# Mutating a minibinder against a Shewanella acetyltransferase

The binder covered a patch of strands and loops on ribosomal protein S18-alanine N-acetyltransferase from Shewanella, where aromatic and aliphatic side chains lay among polar and charged ones. The starting design, an 83-residue minibinder of three helices, met this surface mainly through helix 1, with help from helix 3.

Target sequence: MSDNMAAIRRIELIPSTQASEVAVLAAQCHQFPMSLTSIEGCFGRFYSVSGLYEGHSLVGFYILHTLFEDATIIDICISPDKQGLGCGKMLLNAACTEAKGLGAERLLLEVRQSNDSAIGLYTQRGFIKTATREGYYPCDNGRENAVIMELQLDNKKAP

Starting binder: EDEEDEDFEEFEERKFRLYRLMDRIQEIYYDLKGLSEKSKEALRKLGEIVKLIDELRNEISDELYERLLKRIKEEADEIEEEN

The predicted pose of the binder on its target:
């Protein structure tokens, strides 16, 4: 049993031909997931879609968008089966590394105010809350606030 | 009860319309940077970008709006010196 059954985790670009697999995973993660049509639109020039794989199984993904010096995590999700195992931290670190490699000076995201787990993860990575958007997200009992968070990247390092 | 509130489908459509505008701005910007001649075509592309930035005005922060305009003004200044 020298080869482990728990597959080595890898982060790789997801080809556009696998957009439906991303949509299936998103639906497992979110009460209100991105539609397949919206996910298909994220395989364009200013986007990057990366997956976390265990063996041949897609167990998480993120979608990154760039607008000049700004990058945004449009979505990031981990299969419910794999939550609490460090996968979210791994994906978030990969998104930060990719955004920095693309030349972005800051990385932005939006998160439901009630999502304490995700906010904690982002805070531990160094994201800082910069705004609250009242009633931004729909939910079952009306609307929920969004927290806007930013991470400064090292690309503008000149005193 | 709020008339401007929308179900999640309308929320998503509005959000991605903004990304499509941002993408169009960038495509035109990089096409402009690739022109070998600073000409009437460059001025036309600048006009298109300004128009798209105006469509974004009420949907983005003041800070981002100013940064987009500054980038375009720098390109316009360069073209005016050649014309």
């Amino acid at each position: 049993m020298s080869d482990n059954m728990a597959a080595i985790r890898r982060i790789e670009l997801i080809p556009s031909t696998q957009a439906s697999e991303v949509a299936v995973l998103a639906a497992q993660c979110h009460q209100f997931p991105m539609s397949l049509t919206s996910i298909e639109g994220c395989f364009g020039r200013f986007y990057s879609v990366s997956g976390l794989y265990e063996g041949h199984s897609l167990v998480g993904f993120y979608i990154l968008h760039t607008l000049f010096e700004d990058a945004t995590i449009i979505d990031i999700c981990i299969s419910p089966d794999k939550q609490g195992l460090g996968c979210g931290k791994m994906l978030l670190n990969a998104a930060c590394t990719e955004a920095k490699g693309l030349g972005a000076e800051r990385l932005l995201l939006e998160v439901r105010q009630s999502n304490d787990s995700a906010i904690g993860l982002y805070t531990q990575r160094g994201f800082i809350k910069t705004a609250t958007r009242e009633g931004y997200y729909p939910c079952d009992n009306g609307r929920e606030n969004a927290v806007i968070m930013e991470l400064q990247l090292d690309n503008k390092k000149a005193p | 009860e709020d008339e401007e509130d929308e179900d999640f489908e309308e929320f998503e459509e509005r959000k991605f319309r903004l990304y499509r505008l941002m993408d169009r701005i960038q495509e035109i910007y990089y096409d402009l940077k690739g022109l070998s001649e600073k000409s009437k075509e460059a001025l036309r592309k600048l006009g298109e970008i300004v128009k798209l930035i105006d469509e974004l005005r009420n949907e983005i922060s003041d800070e981002l709006y100013e940064r987009l305009l500054k980038r375009i003004k720098e390109e316009a200044d360069e073209i005016e010196e050649e014309n």

Nothing was measured experimentally; all structures and binding effects were computational predictions. Each mutant was compared with the parent sequence, meaning the best design up to that point. All mutations were in the binder.

## 1. R57A

Binder R57 sat in a loop, with no steady hold on the target. R57A was predicted to make the binder bind worse. Alanine only grazed target R133, while binder M22 lost target H65 and L67. The arginine may have helped position the helices indirectly.

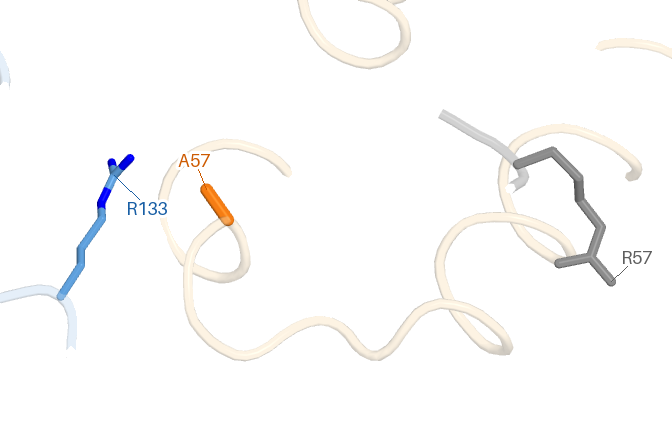
R57A near target R133, with the old binder laid onto the new pose, the old side chain gray, the new one orange and target residues blue. In every panel, a dashed line is a polar contact in that particular model; the text follows the consensus of the predictions, so the two can differ.

## 2. F8I and Y19W

In helix 1, F8 rested against target F32, P33 and P138, and Y19 against target H65 and I74. The computed verdict on the pair was greatly reduced binding. I8 kept only F32, while W19 retained its neighbors and added target T72. The shorter, branched isoleucine may have been unable to reach the prolines, but neither mutation was tested alone.

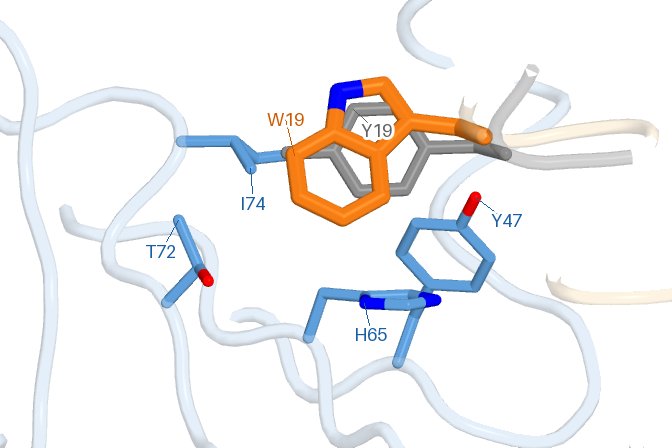
Y19W with target Y47, H65, T72 and I74.

## 3. E27M and R71Q

E27 in helix 1 touched target F46; R71 in helix 3 lay against target F68 and formed a salt bridge with E69. The modelled interface after both mutations was plausibly less stable. M27 still met F46, but Q71 made no lasting contact. Losing the charge pair was a possible cause, though the two effects could not be separated.

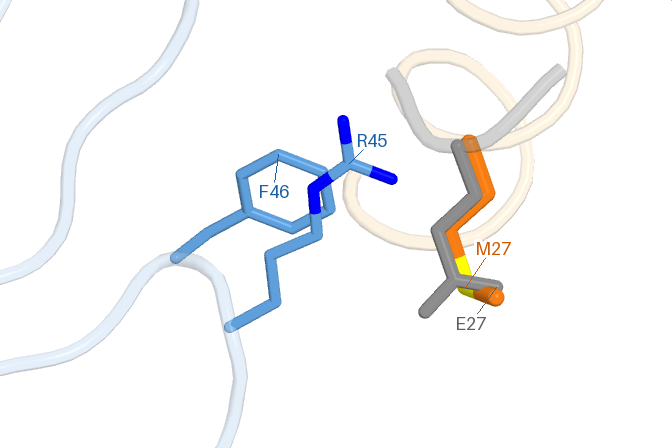
E27M with target R45 and F46.

## 4. E12L

E12 in helix 1 contacted target M34 and S38 and hydrogen-bonded to S35 and S38. With E12L, the binder was expected to bind worse. The pose shifted, leucine touched only target F32, and binder F11 left target Y137 and P138. Leucine cannot accept hydrogen bonds from serines, which probably loosened this arrangement.

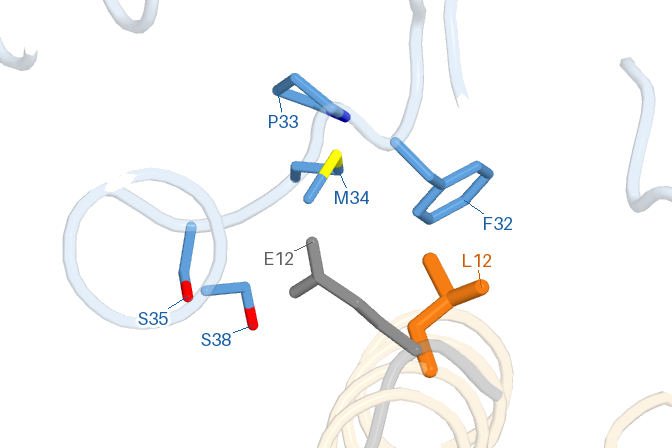
E12L with target F32, M34, S35 and S38.

## 5. I25Y and E27Y

In helix 1, I25 leaned on target F68 and E27 on target F46. The predicted verdict was greatly improved binding, and this mutant became the parent sequence.

Y25 had no steady target contact, whereas Y27 lay against both R45 and F46. Binder D31 gained a salt bridge to target R45, and binder R44, in helix 2, engaged target F68 and E69 as several helix 3 contacts disappeared. A broad ring suits an arginine beside a phenylalanine, making Y27 a plausible contributor, although Y25 could have helped rearrange the helices.

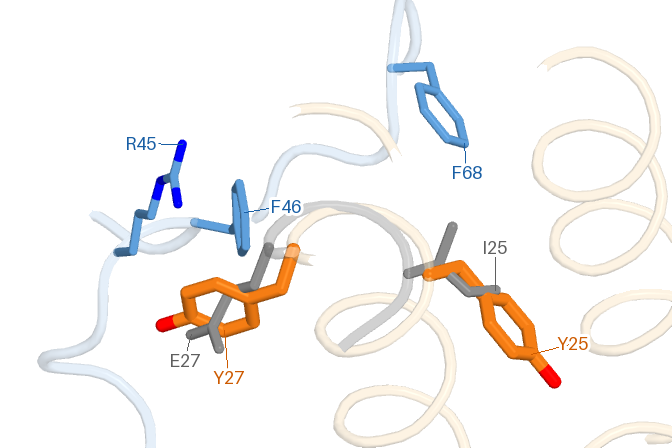
E27Y and I25Y with target R45, F46 and F68.

## 6. L43M

L43 in helix 2 just brushed target F68. After L43M, the computed interface was plausibly much less stable. Methionine found no steady partner, and the binder lost the D31 bridge to target R45 and the Q26 hydrogen bond to the F68 backbone. The more flexible side chain may have disturbed the packing between helices.

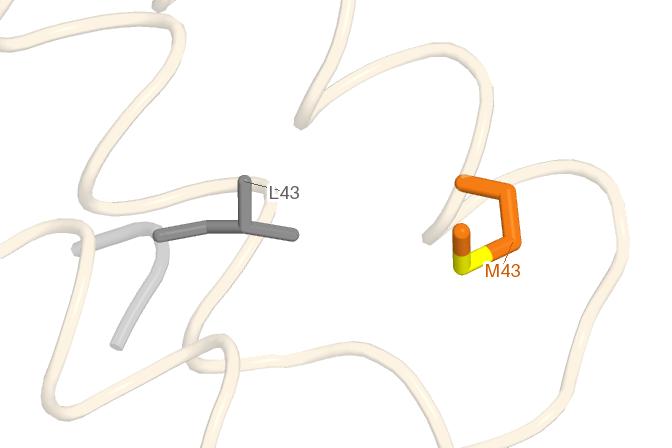
L43M, with the old binder laid onto the new pose and no target residue close enough to draw.

## 7. F8Y and I53G

F8 met target F32, P33 and P138, while I53 in helix 2 had no regular target partner. Together, the mutations were predicted to weaken binding. Y8 kept those neighbors and added a hydrogen bond to the F32 backbone, but binder D54 lost its bond to target Y136. Glycine tends to destabilize helices and may have outweighed any local gain.

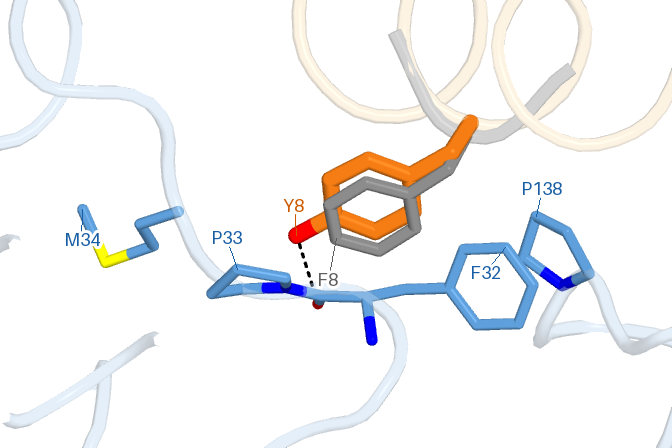
F8Y with target F32, P33, M34 and P138.

## 8. V50R

V50 in helix 2 made no steady target contact. The modelled verdict on V50R was sharply reduced binding. Arginine made none either, yet binder D31 parted from target R45 and binder R44 from target F68. A long, charged side chain may have fitted poorly where valine supported the fold.

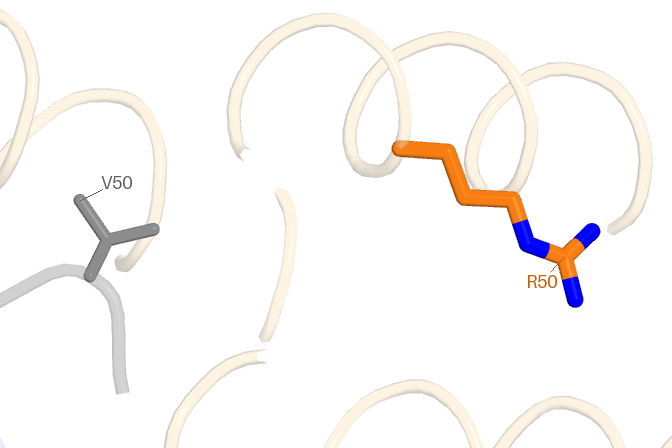
V50R, with the old binder laid onto the new pose and no target residue near enough to show.

## 9. F11W and Y27E

In helix 1, F11 lay along target Y136, Y137 and P138, and Y27 against target R45 and F46. The predicted interface after these mutations was plausibly far less stable. W11 kept its partners and hydrogen-bonded to the Y136 backbone. E27 held only F46, and binder D31 lost target R45. This suggested trouble at position 27, without isolating it.

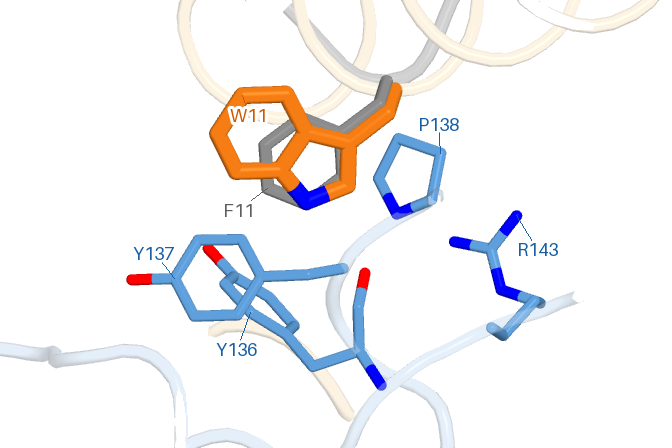
F11W with target Y136, Y137, P138 and R143.

## 10. D23F and R44D

D23 in helix 1 touched target F46 and Y47 and hydrogen-bonded to Y47 and H65; R44 contacted target F68 and paired with E69. The mutant was predicted to bind far worse. No reliable pose emerged, so new contacts could not be read. Phenylalanine lacks hydrogen-bonding groups and aspartate could repel E69, so either might have been responsible.

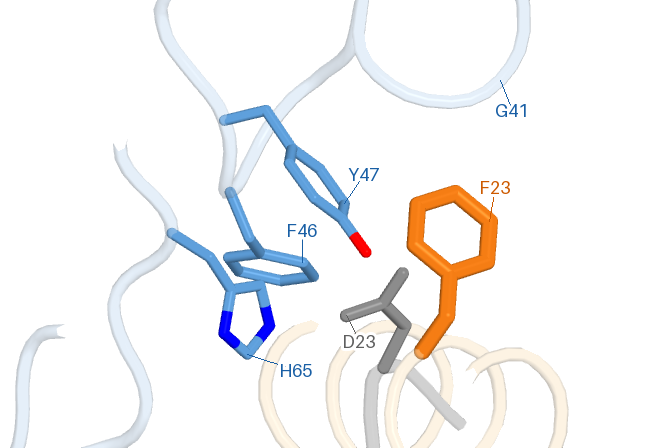
D23F with target F46, Y47 and H65.

## 11. D23Y and Y27F

D23 bonded to target Y47 and H65, one helical turn from Y27, which covered target R45 and F46. The computed verdict was greatly reduced binding. Again the binder had no trustworthy placement. Both mutants with a ring at position 23 had ended this way, suggesting a cramped polar site, although each carried another mutation.

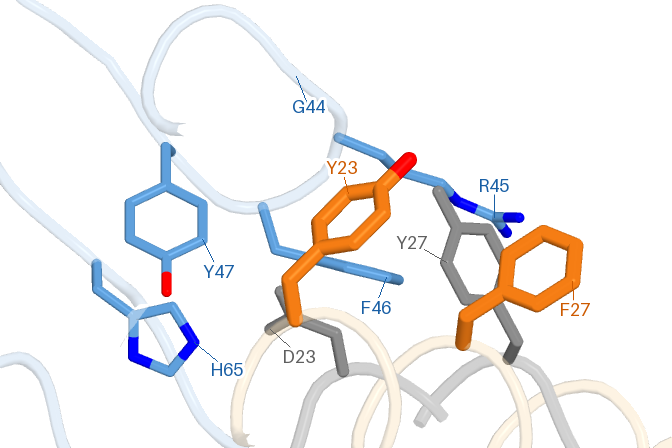
D23Y and Y27F with target R45, F46, Y47 and H65.

## 12. Y27E

Y27, against target R45 and F46, was now changed alone. The modelled interface after Y27E was plausibly much less stable. Glutamate touched both residues and even formed a salt bridge with R45, but binder D31 lost its own bridge there, and binder R44 left target F68. The ring apparently supported the surrounding interface better than a direct charge pair did. This mutation could have accounted for the result of mutant 9.

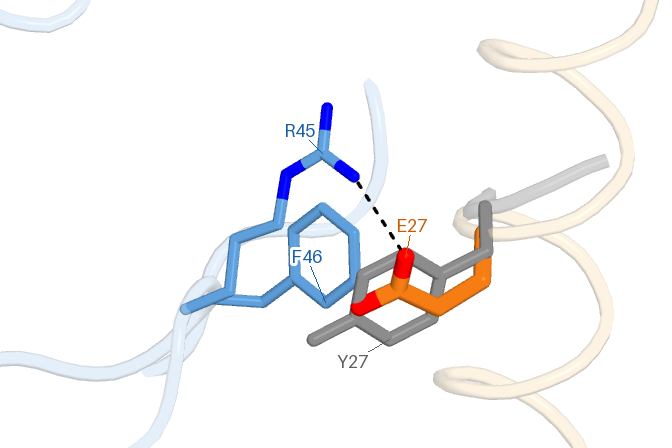
Y27E with target R45 and F46.

## 13. F11W

F11, beside target Y136, Y137 and P138, was also changed alone. F11W was predicted to make the binder bind better, and this mutant became the parent sequence.

W11 touched only Y136, but binder F8 gained Y136 and Y137, and binder D5 reached target F32. Binder E12 gave up its bonds to target S35 and S38 and bonded to Y136 instead. The larger ring seemed to reseat the start of helix 1 against this aromatic loop, a benefit that Y27E had probably masked in mutant 9.

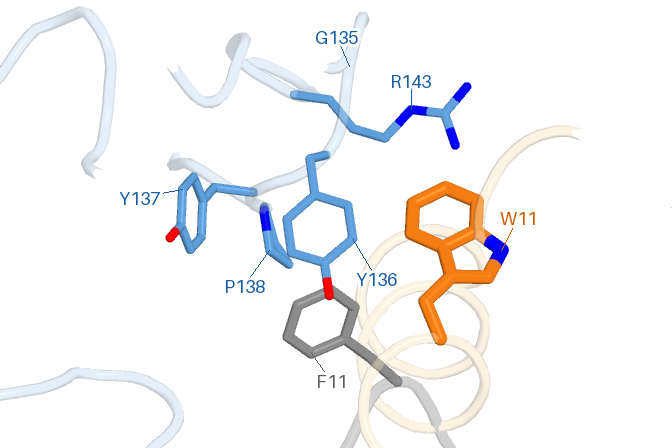
F11W with target G135, Y136, Y137, P138 and R143.

## 14. D23N

D23 rested against target F46 and Y47, with hydrogen bonds to Y47 and H65. The predicted verdict on D23N was reduced binding. Asparagine kept F46 and the H65 bond but lost Y47. Since the two side chains are similar in size, the site probably favored a charged carboxylate as its hydrogen-bond acceptor.

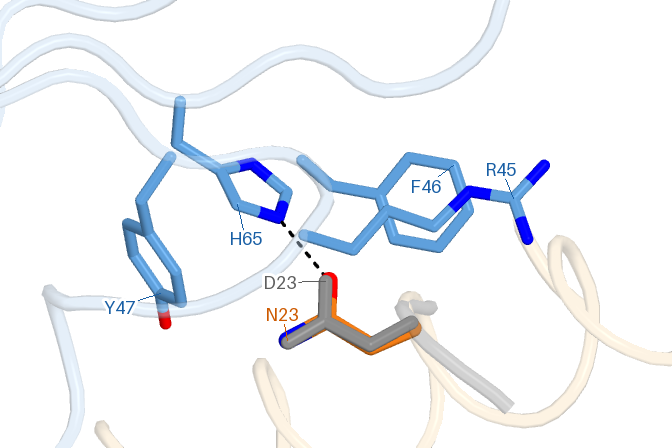
D23N with target R45, F46, Y47 and H65.

## 15. F8Y and D54F

F8 now touched target F32, Y136, Y137 and P138. D54 in helix 2 held target R133 through a salt bridge and a backbone hydrogen bond, close to the like-charged E110. The computed interface after both mutations was plausibly far less stable. Y8 bonded to the F32 backbone but left both tyrosines, while F54 traded R133 for Y136. Either loss could have mattered.

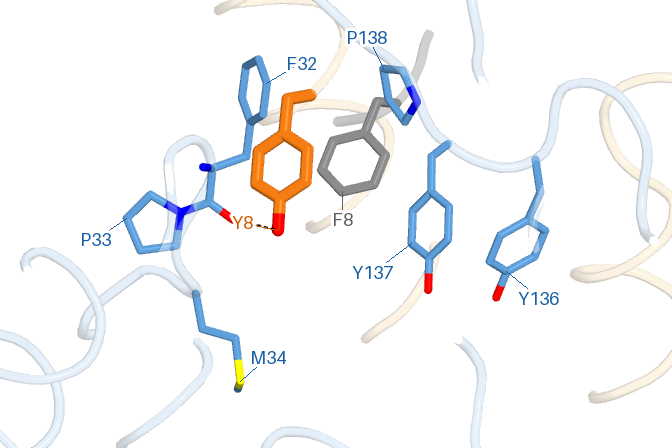
F8Y with target F32, Y136, Y137 and P138.

## 16. M22I and E81K

M22 in helix 1 spanned target H65 and L67; E81 in helix 3 had no lasting target contact. The mutant was expected to bind much worse. I22 reached only L67, and K81 found no partner. Isoleucine may have lacked methionine's reach, though an indirect effect of the charge reversal could not be excluded.

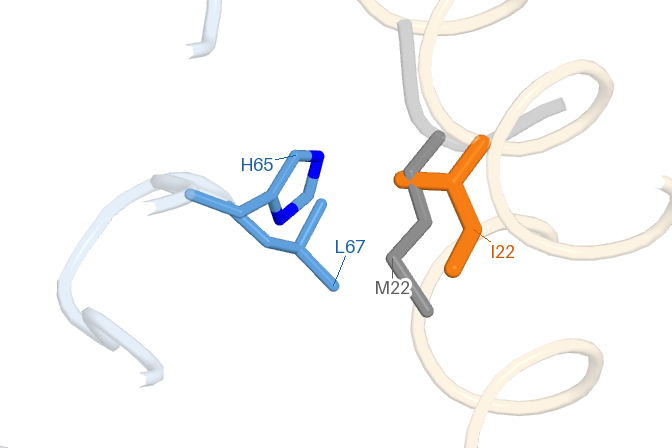
M22I with target H65 and L67.

## 17. V50R

V50, still without a steady target partner, was mutated in the parent sequence carrying W11. The modelled verdict was greatly reduced binding. R50 again made no stable contact, but the pose shifted, separating binder E4 from target R143 and binder F8 from target Y136. As in mutant 8, the cause appeared indirect, perhaps disturbed helix packing.

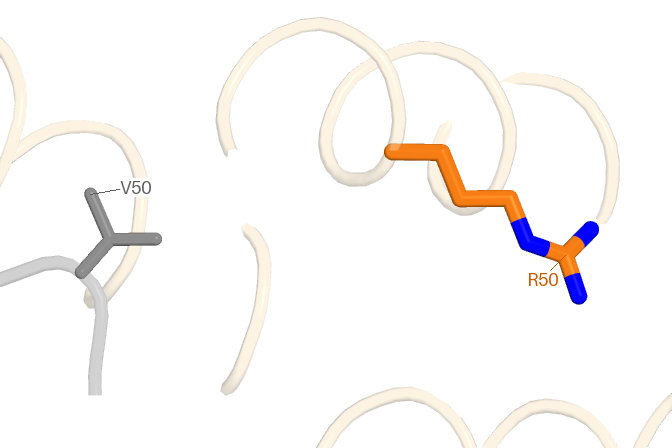
V50R, with the old binder laid onto the new pose and no target residue within drawing range.

## What the target wants from a binder

The best design was mutant 13, carrying F11W, I25Y and E27Y. Its interface was confidently modelled, and it was predicted to bind far better than the starting design.

Final binder: EDEEDEDFEEWEERKFRLYRLMDRYQYIYYDLKGLSEKSKEALRKLGEIVKLIDELRNEISDELYERLLKRIKEEADEIEEEN

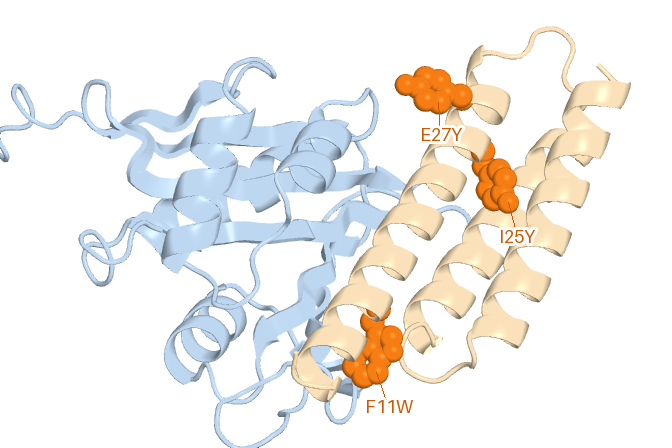
The whole final complex, with the target pale blue, the binder pale orange and side chains that differ from the start as orange spheres.

The predictions favored a long helix with aromatic groups toward both ends. At one end, binder F8 and W11 met the loops bearing target F32 and Y136 to P138. At the other, binder Y27, Y29 and Y30 covered target R45, F46 and F68. Single mutations supported tryptophan over phenylalanine at position 11 and tyrosine over glutamate at 27.

In between, the models favored aspartate at binder position 23 for target Y47 and H65, and glutamate over leucine at 12. Binder F16, Y19 and M22 supplied nonpolar surface, and Q26 bonded to the target backbone, though none was varied alone. Salt bridges completed the interface, including binder D31 to target R45, binder R44 to target E69 and binder D54 to target R133.

The predictions argued against removing the carboxylate at position 23 or the ring at 27, and against methionine at 43 or arginine at 50, even though those positions had little direct contact with the target. They favored keeping the whole contact network intact over adding any one hydrogen bond or salt bridge.